Biochemist: The target is a PRD domain-containing protein from Listeria: MSFETDWQMISERSGDAMFFEKVMKKAKTEAEHDGIFLEPAQELGLASHVAAMIRRGREGEMFTIEDKALFDEVSLDSLYLAARICGMVSGIHEDEKYLLSIHFETAKLN

The starting nanobody, numbered sequentially, is: QVQLAESGGGLVQPGGSLRLSCSASGGIDRFFTMGWYRQAPGKQRELVASIFIYPPEVTNYADSVKGRFTISRDNVEKRVYLEMNNLKPEDTAVYYCNAKFLAREYWGQGTQVTVSS

A model of the two together, with the target as the first chain:
Amino acid sequence: MSFETDWQMISERSGDAMFFEKVMKKAKTEAEHDGIFLEPAQELGLASHVAAMIRRGREGEMFTIEDKALFDEVSLDSLYLAARICGMVSGIHEDEKYLLSIHFETAKLN
Amino acid sequence: QVQLAESGGGLVQPGGSLRLSCSASGGIDRFFTMGWYRQAPGKQRELVASIFIYPPEVTNYADSVKGRFTISRDNVEKRVYLEMNNLKPEDTAVYYCNAKFLAREYWGQGTQVTVSS
Repeated sequence: MSFETDWQMISERSGDAMFFEKVMKKAKTEAEHDGIFLEPAQELGLASHVAAMIRRGREGEMFTIEDKALFDEVSLDSLYLAARICGMVSGIHEDEKYLLSIHFETAKLN
Repeated sequence: QVQLAESGGGLVQPGGSLRLSCSASGGIDRFFTMGWYRQAPGKQRELVASIFIYPPEVTNYADSVKGRFTISRDNVEKRVYLEMNNLKPEDTAVYYCNAKFLAREYWGQGTQVTVSS
């Protein structure tokens, strides 16, 4: 399937396509400001994660991380960026930033 | 140390199906991506399929297997699967499970898949 087709499906699955697009625009702009440029597959992965995060917030599903030490290797700038994006989404656990930060940290390896 | 374990390989006739399974010591939730690679005799190891552990909707496939193979994860069993349908002799190879987190990469020992009449 094409990038555009996958993107459309992800946007719809978020349950709020307009808000999803707003969050993704902000995430990409902030990442680029920090010198982080996602490849197309990485962008779809981030998008799918953001859509799921928005859905979790709407449905009241809370994820926590039992072993935060796994994330000690994530740079502070990737974690801070993730925290800003998570802050746009209501109803999610603060631990969401750790999961989201992996996308930004991994993209630095490009 | 992380250990990946594959299962489900074997001998099958052309047109047949197999399902490969991969598990990880300590669970799969500590990885960002997992996938399957294969290596046929005299050839280089190649990506077959990959999946993000978070979120699992994003998958990637080699062109040669699109429409025939499906990668998936099972959150209850903590496994990654490769469903292989309409198998062809050229799919004969050792199949390796792979897992990645940041700069870390892990490999299984491999499971043989042989497609022959």

Where do they meet?

Structural biologist: On a mostly helical surface. In CDR1, Phe32 touches target Ile102 and His103. CDR2 lies against target Gly45, Ser48, His49 and His103, and CDR3 against target Glu73, Ile102 and Glu105. All structures and substitution effects here are computed, not measured. Each design is compared with the reference, the best so far.

Biochemist: Our CDR3 Leu102 rests on target Glu73, Ile102 and Glu105. Would ordering Leu102Ala give me a better binder?

Structural biologist: No, a worse one is predicted, with no reliable pose. A methyl group probably covers too little of that patch.

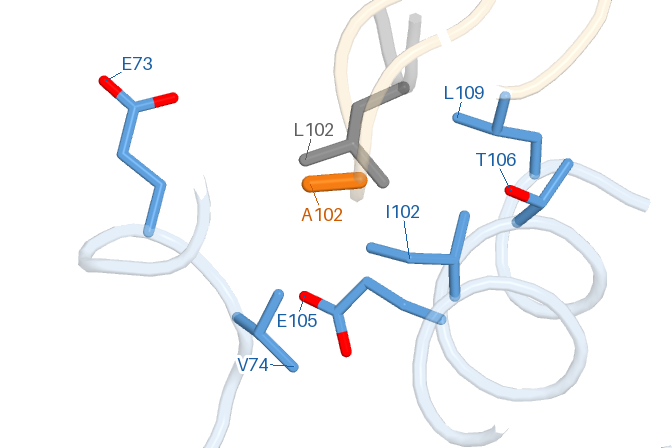
Leu102Ala near target Glu73, Ile102 and Glu105, with the old side chain gray, the new one orange and target residues blue. These views use one predicted model apiece and draw its polar contacts as dashes; the description keeps to bonds found in a majority of the models.

Biochemist: At the same position, would dropping Leu102Ile from the panel mean missing a better binder?

Structural biologist: Yes, keep it; predicted binding improves, and it becomes the reference. Isoleucine retains leucine's partners, while our Pro56 gains target Ala52 and our Phe101 gains target Leu70 and Phe71. Its branching may seat the loop better without sacrificing bulk.

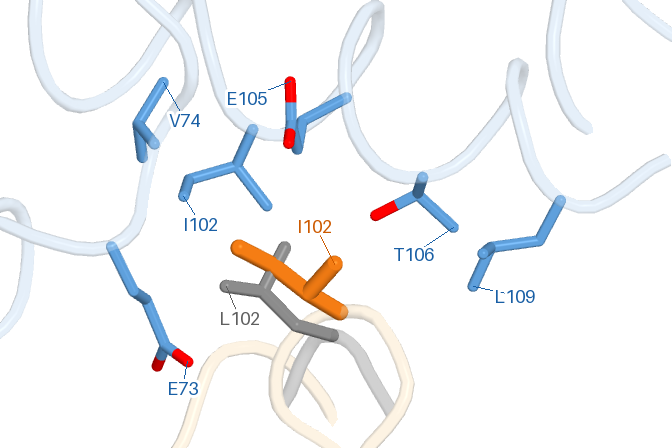
Leu102Ile beside target Glu73, Ile102 and Glu105.

Biochemist: Our Asp29 grazes target Leu70, Phe32 meets target Ile102 and His103, and Phe101 meets target Leu70, Phe71, Glu73 and Ile102. Does Asp29Met with Phe32Asp and Phe101His gain or lose affinity?

Structural biologist: It loses predicted affinity and cannot be placed confidently. Making the aromatic positions more polar may weaken hydrophobic packing, though the substitutions aren't separated.

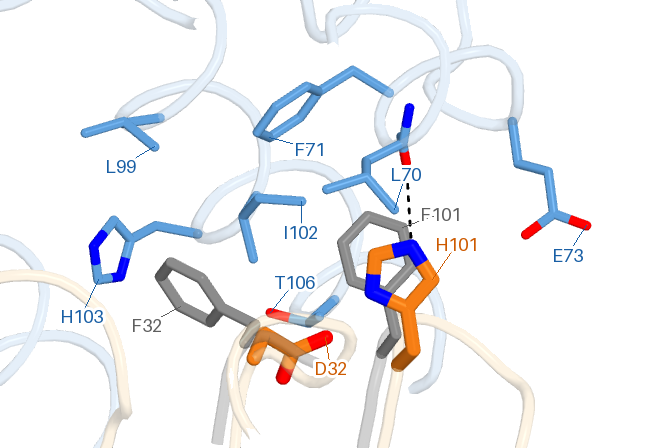
Phe101His and Phe32Asp with target Leu70, Phe71, Ile102 and His103.

Biochemist: Next come Asp29Glu, Phe32Tyr and Phe52Glu, the last replacing a CDR2 ring against target Gly45 and His103. Is weaker binding predicted?

Structural biologist: No, much better binding is expected, so this is the new reference. The nanobody shifts. Tyr32 packs against target His49 and Leu99 and hydrogen-bonds to target Arg56, while Glu52 bonds to target Ser48. Glu29 reaches target Ile65 and the Glu66 backbone, despite that residue's like charge, and our Lys78 pairs with target Glu66. The added polar bonds may explain the gain, but credit belongs to the set.

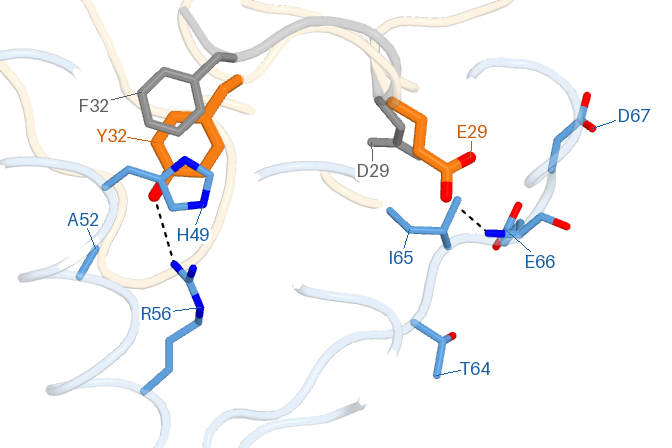
Phe32Tyr and Asp29Glu near target His49, Arg56 and Glu66, with the old binder laid onto the new pose.

Biochemist: Our CDR2 Tyr54 lies on target Phe63 and Leu99. Is Tyr54Asp favourable or unfavourable?

Structural biologist: Strongly unfavourable in the prediction, which finds no convincing pose. A short, charged side chain probably suits those hydrophobic neighbours poorly.

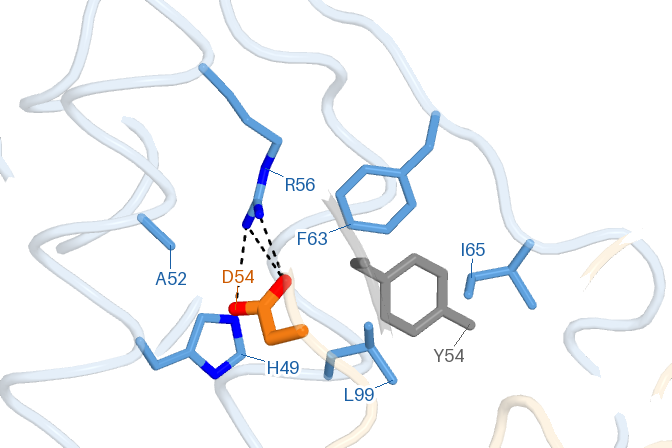
Tyr54Asp near target Phe63 and Leu99.

Biochemist: Our Glu29 contacts target Ile65 and Glu66, Tyr32 bonds to target Arg56, and Val58 brushes target Arg13. Would ordering Glu29Asp with Tyr32Trp and Val58Glu get me a better binder?

Structural biologist: No, a much worse one is expected, and its placement is uncertain. Tryptophan is bulkier and lacks the hydroxyl, but any of the substitutions could be responsible.

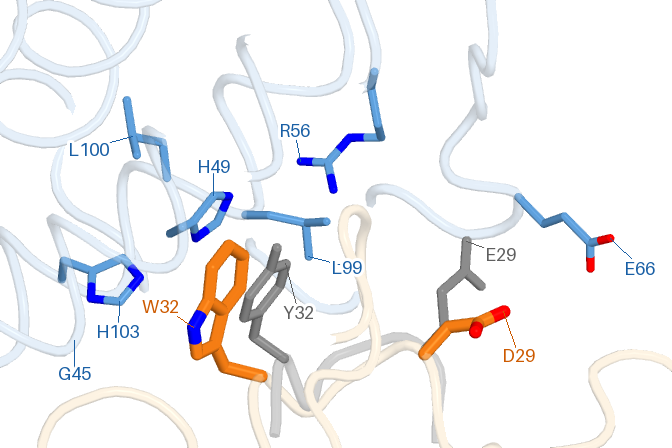
Tyr32Trp and Glu29Asp near target His49, Arg56 and Glu66, laid onto the earlier pose.

Biochemist: I'm tempted to drop the design combining Arg30His, Tyr54Trp and Pro55Gln. Our Arg30 touches target Leu70, Tyr54 touches target Phe63 and Leu99, and Pro55 touches target Glu61 while its backbone bonds to target Arg56. Would I miss anything?

Structural biologist: No, drop it; predicted binding declines sharply. His30 and Trp54 keep the old partners, and Gln55 bonds to target His49 and Arg56. The pose moves, giving our Tyr32 bonds to target His49 and His103 but detaching our Glu29 from target Ile65 and Glu66. These contacts don't explain so large a loss.

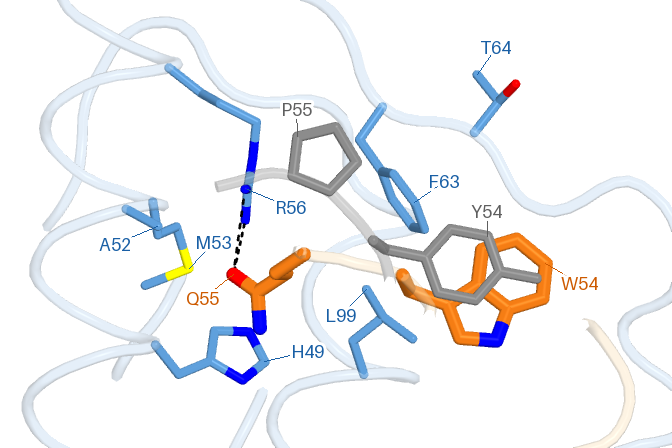
Pro55Gln and Tyr54Trp near target His49, Arg56 and Phe63, with the old binder laid onto the new pose.

Biochemist: Our Ile102 lies against target Glu73 and Glu105, while Glu29 and Tyr32 hold target Glu66 and Arg56 respectively. Tell me whether Glu29Tyr with Tyr32Met and Ile102Asn gains or loses affinity.

Structural biologist: It loses heavily in the model, with no dependable pose. Giving up both tyrosine's hydroxyl and isoleucine's hydrophobic bulk is a plausible cause.

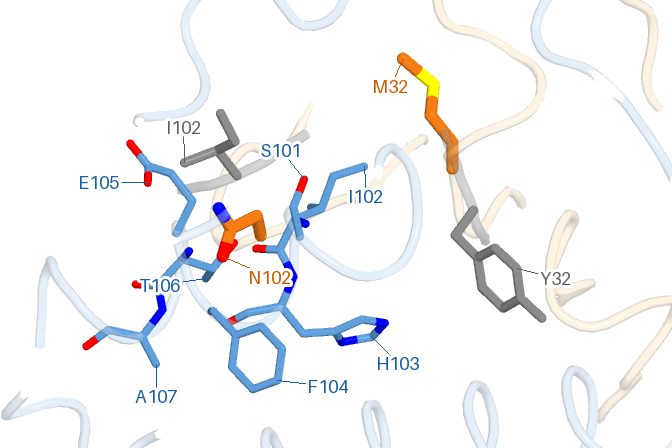
Ile102Asn and Tyr32Met near target Ile102, His103 and Glu105, laid onto the earlier pose.

Biochemist: Our Pro55 sits by target Arg56 and Glu61. Is Pro55Leu expected to bind less well?

Structural biologist: Yes, weaker binding is predicted. Leucine packs against target His49 and Leu99, and the pose shifts, again trading our Glu29 contacts for Tyr32 bonds to the target histidines. The bond to target Arg56 disappears, and nonpolar packing may not compensate.

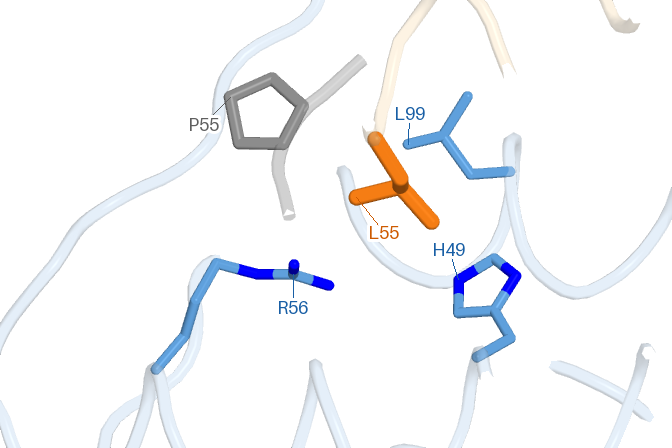
Pro55Leu near target His49, Arg56 and Leu99, with the old binder laid onto the new pose.

Biochemist: Our Phe101 contacts target Phe71, Glu73 and Ile102. State whether Phe101Leu is favourable.

Structural biologist: It is predicted to be very unfavourable, leaving the docking unresolved. Leucine is hydrophobic too, so the ring's size and flat shape probably matter.

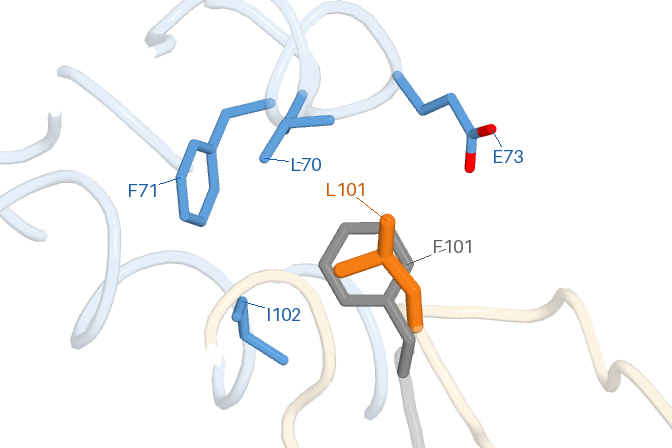
Phe101Leu with target Leu70, Phe71, Glu73 and Ile102.

Biochemist: Our Tyr32 and Pro55 both bond to target Arg56, and Ala103 skims target Thr106 and Leu109. Is Tyr32Asp with Pro55Leu and Ala103Val worth ordering?

Structural biologist: No, it is modelled as far worse, without a credible pose. Pro55Leu already hurts alone, and losing the ring against target Leu99 may compound that.

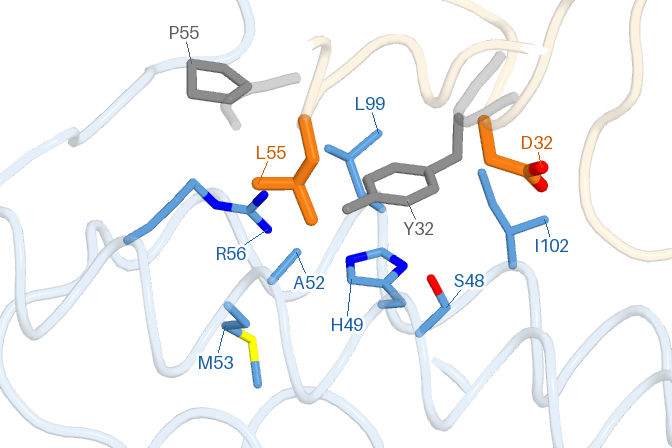
Pro55Leu and Tyr32Asp near target His49, Arg56 and Leu99, laid onto the earlier pose.

Biochemist: Back to our Tyr54, on target Phe63 and Leu99. Would dropping Tyr54Arg cost me a better binder?

Structural biologist: No, drop it; expected binding falls steeply and no clear pose emerges. Either charge fares badly here, suggesting the patch prefers an uncharged ring.

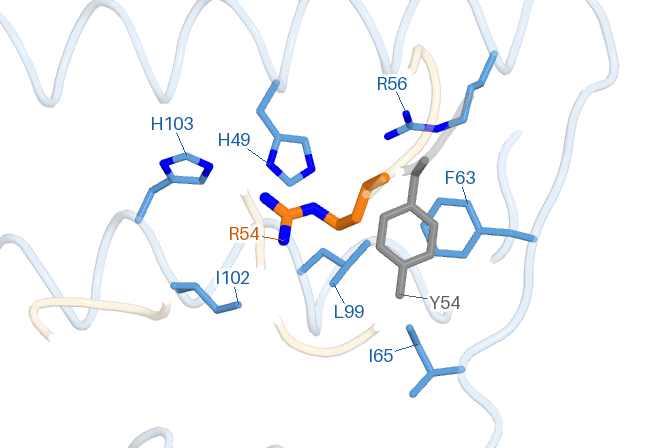
Tyr54Arg near target Phe63 and Leu99, laid onto the earlier pose.

Biochemist: Does Pro55Asp, replacing our proline beside target Arg56 and Glu61, gain or lose affinity?

Structural biologist: It gains predicted affinity and becomes the reference. Asp55 forms a salt bridge with target Arg56 and packs against target His49. The pose shifts, and our Tyr32 bonds to target His103 and the Leu99 backbone, while our Glu29 leaves target Ile65 and Glu66. Leucine causes a similar rearrangement without benefit, so the charge pairing is the likelier reason.

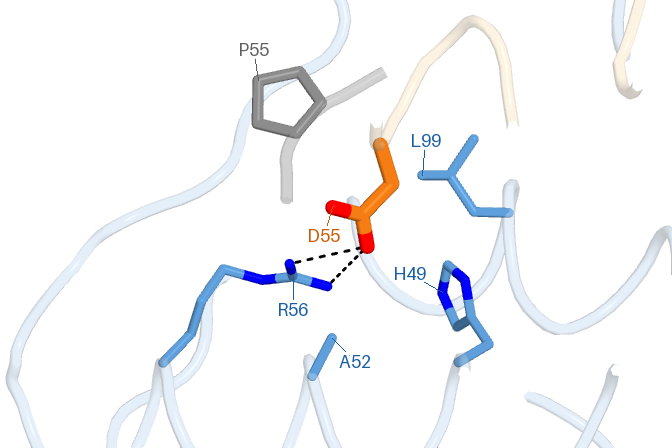
Pro55Asp near target His49 and Arg56, with the old binder laid onto the new pose.

Biochemist: Our Glu52 now bonds to target His49 and His103, Tyr54 covers target Leu70 and Leu99, and Val58 meets target Ser48 and His49. Is weaker binding predicted for Glu52Phe with Tyr54Leu and Val58Ile?

Structural biologist: Yes, far weaker binding is expected, with no trustworthy placement. Phenylalanine cannot supply glutamate's bonds to the histidines, which may contribute.

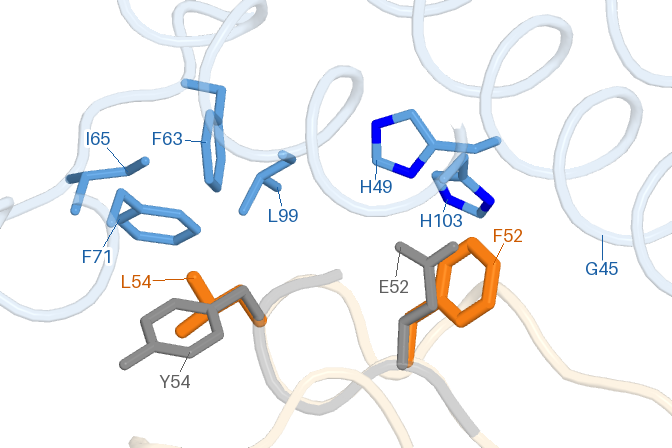
Tyr54Leu and Glu52Phe near target His49, Leu99 and His103, laid onto the earlier pose.

Biochemist: Our Glu29 now only grazes target Leu70. Is Glu29Asp, combined with the same Glu52Phe and Tyr54Leu, favourable or unfavourable?

Structural biologist: Markedly unfavourable, by prediction. Asp29 remains peripheral, Phe52 merely rests on target His103, and Leu54 touches target Phe71 and Leu99. Our Tyr32 also loses target Leu99, so the polar network and nearby packing seem to weaken together.

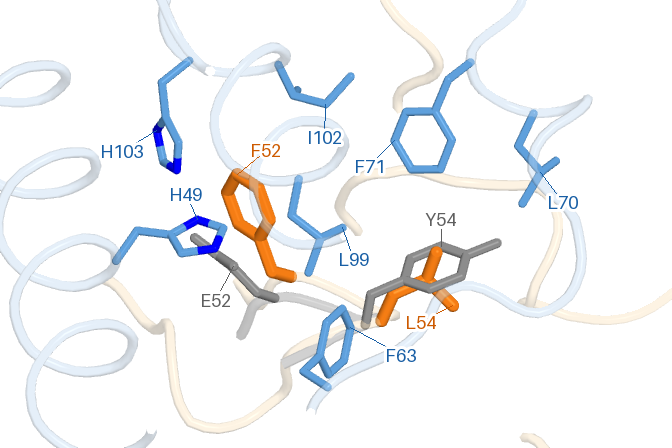
Glu52Phe and Tyr54Leu with target His49, Phe71, Leu99 and His103.

Biochemist: Our Tyr32 bonds to target His49, His103 and the Leu99 backbone, and packs among target Leu99, Ile102 and His103. Would ordering Tyr32Asn give me a better binder?

Structural biologist: No, a far worse one is predicted, its pose undetermined. Asparagine can hydrogen-bond but probably lacks the reach and packing surface.

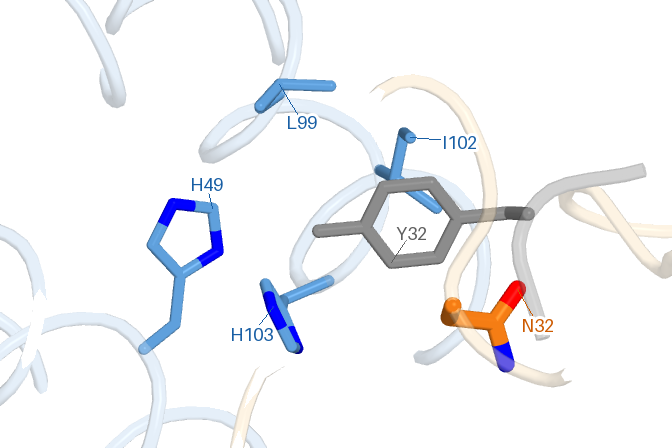
Tyr32Asn with target His49, Leu99, Ile102 and His103.

Biochemist: What about Glu52Phe alone, replacing our glutamate at target His49 and His103? Can I drop it?

Structural biologist: Yes, computed binding declines greatly. Phe52 touches target Gly45 instead of bonding to the histidines, and our Asp55 loses target His49. This isolates position 52 and suggests its hydrogen bonds matter more than bulk.

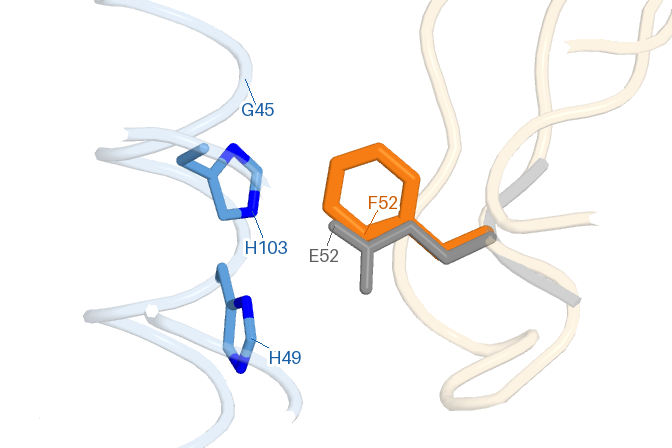
Glu52Phe with target Gly45, His49 and His103.

Biochemist: Our Tyr32 bonds to those histidines, Glu57 pairs with target Arg55, and Phe101 meets target Leu70, Glu73 and Ile102. Does Tyr32Leu with Glu57Asp and Phe101Trp gain or lose affinity?

Structural biologist: It loses much of its predicted affinity. Trp101 adds a bond to target Glu73, but Leu32 only packs, Asp57 loses the salt bridge, and the shifted pose pulls our Glu52 off both histidines. The broken polar network is a likely cause, though no single substitution can be blamed.

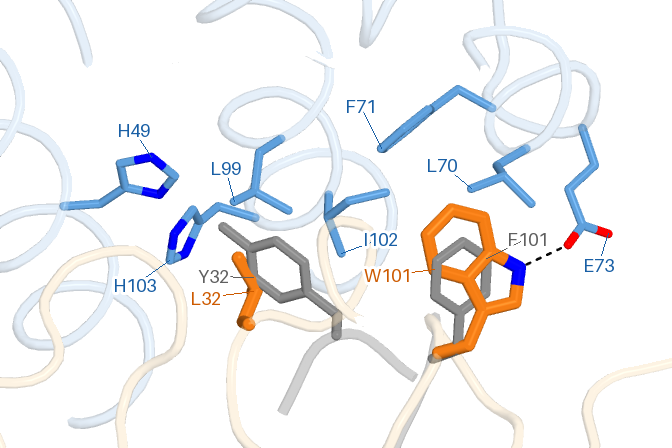
Tyr32Leu and Phe101Trp with target His49, Glu73, Leu99 and His103.

Biochemist: Which design is best overall?

Structural biologist: The one carrying Asp29Glu, Phe32Tyr, Phe52Glu, Pro55Asp and Leu102Ile, predicted to bind far better than the start, with a confident interface: QVQLAESGGGLVQPGGSLRLSCSASGGIERFYTMGWYRQAPGKQRELVASIEIYDPEVTNYADSVKGRFTISRDNVEKRVYLEMNNLKPEDTAVYYCNAKFIAREYWGQGTQVTVSS

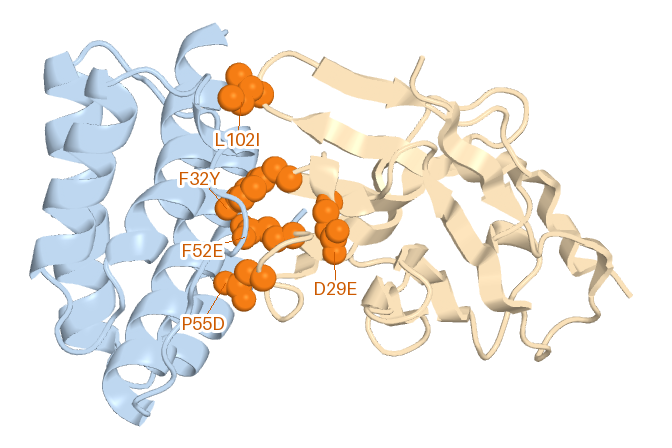
The final complex, with the target pale blue, the binder pale orange and side chains that differ from the start as orange spheres.

Biochemist: So what does this target want from a binder?

Structural biologist: The predictions favor a polar centre flanked by hydrophobic packing. Our Tyr32 and Glu52 hydrogen-bond to target His49 and His103, with the tyrosine ring also covering target Leu99 and Ile102. An acid at our position 55 suits target Arg56. Our Glu57 and Arg104 add salt bridges to target Arg55 and Glu73, though neither is tested alone. For packing, the predictions favor our Tyr54 against target Leu70 and Leu99, Phe101 against target Leu70 and Ile102, and isoleucine at our position 102. They argue against charge at 54, smaller side chains at 32, 101 or 102, and hydrophobic replacements for the acids at 52 and 55.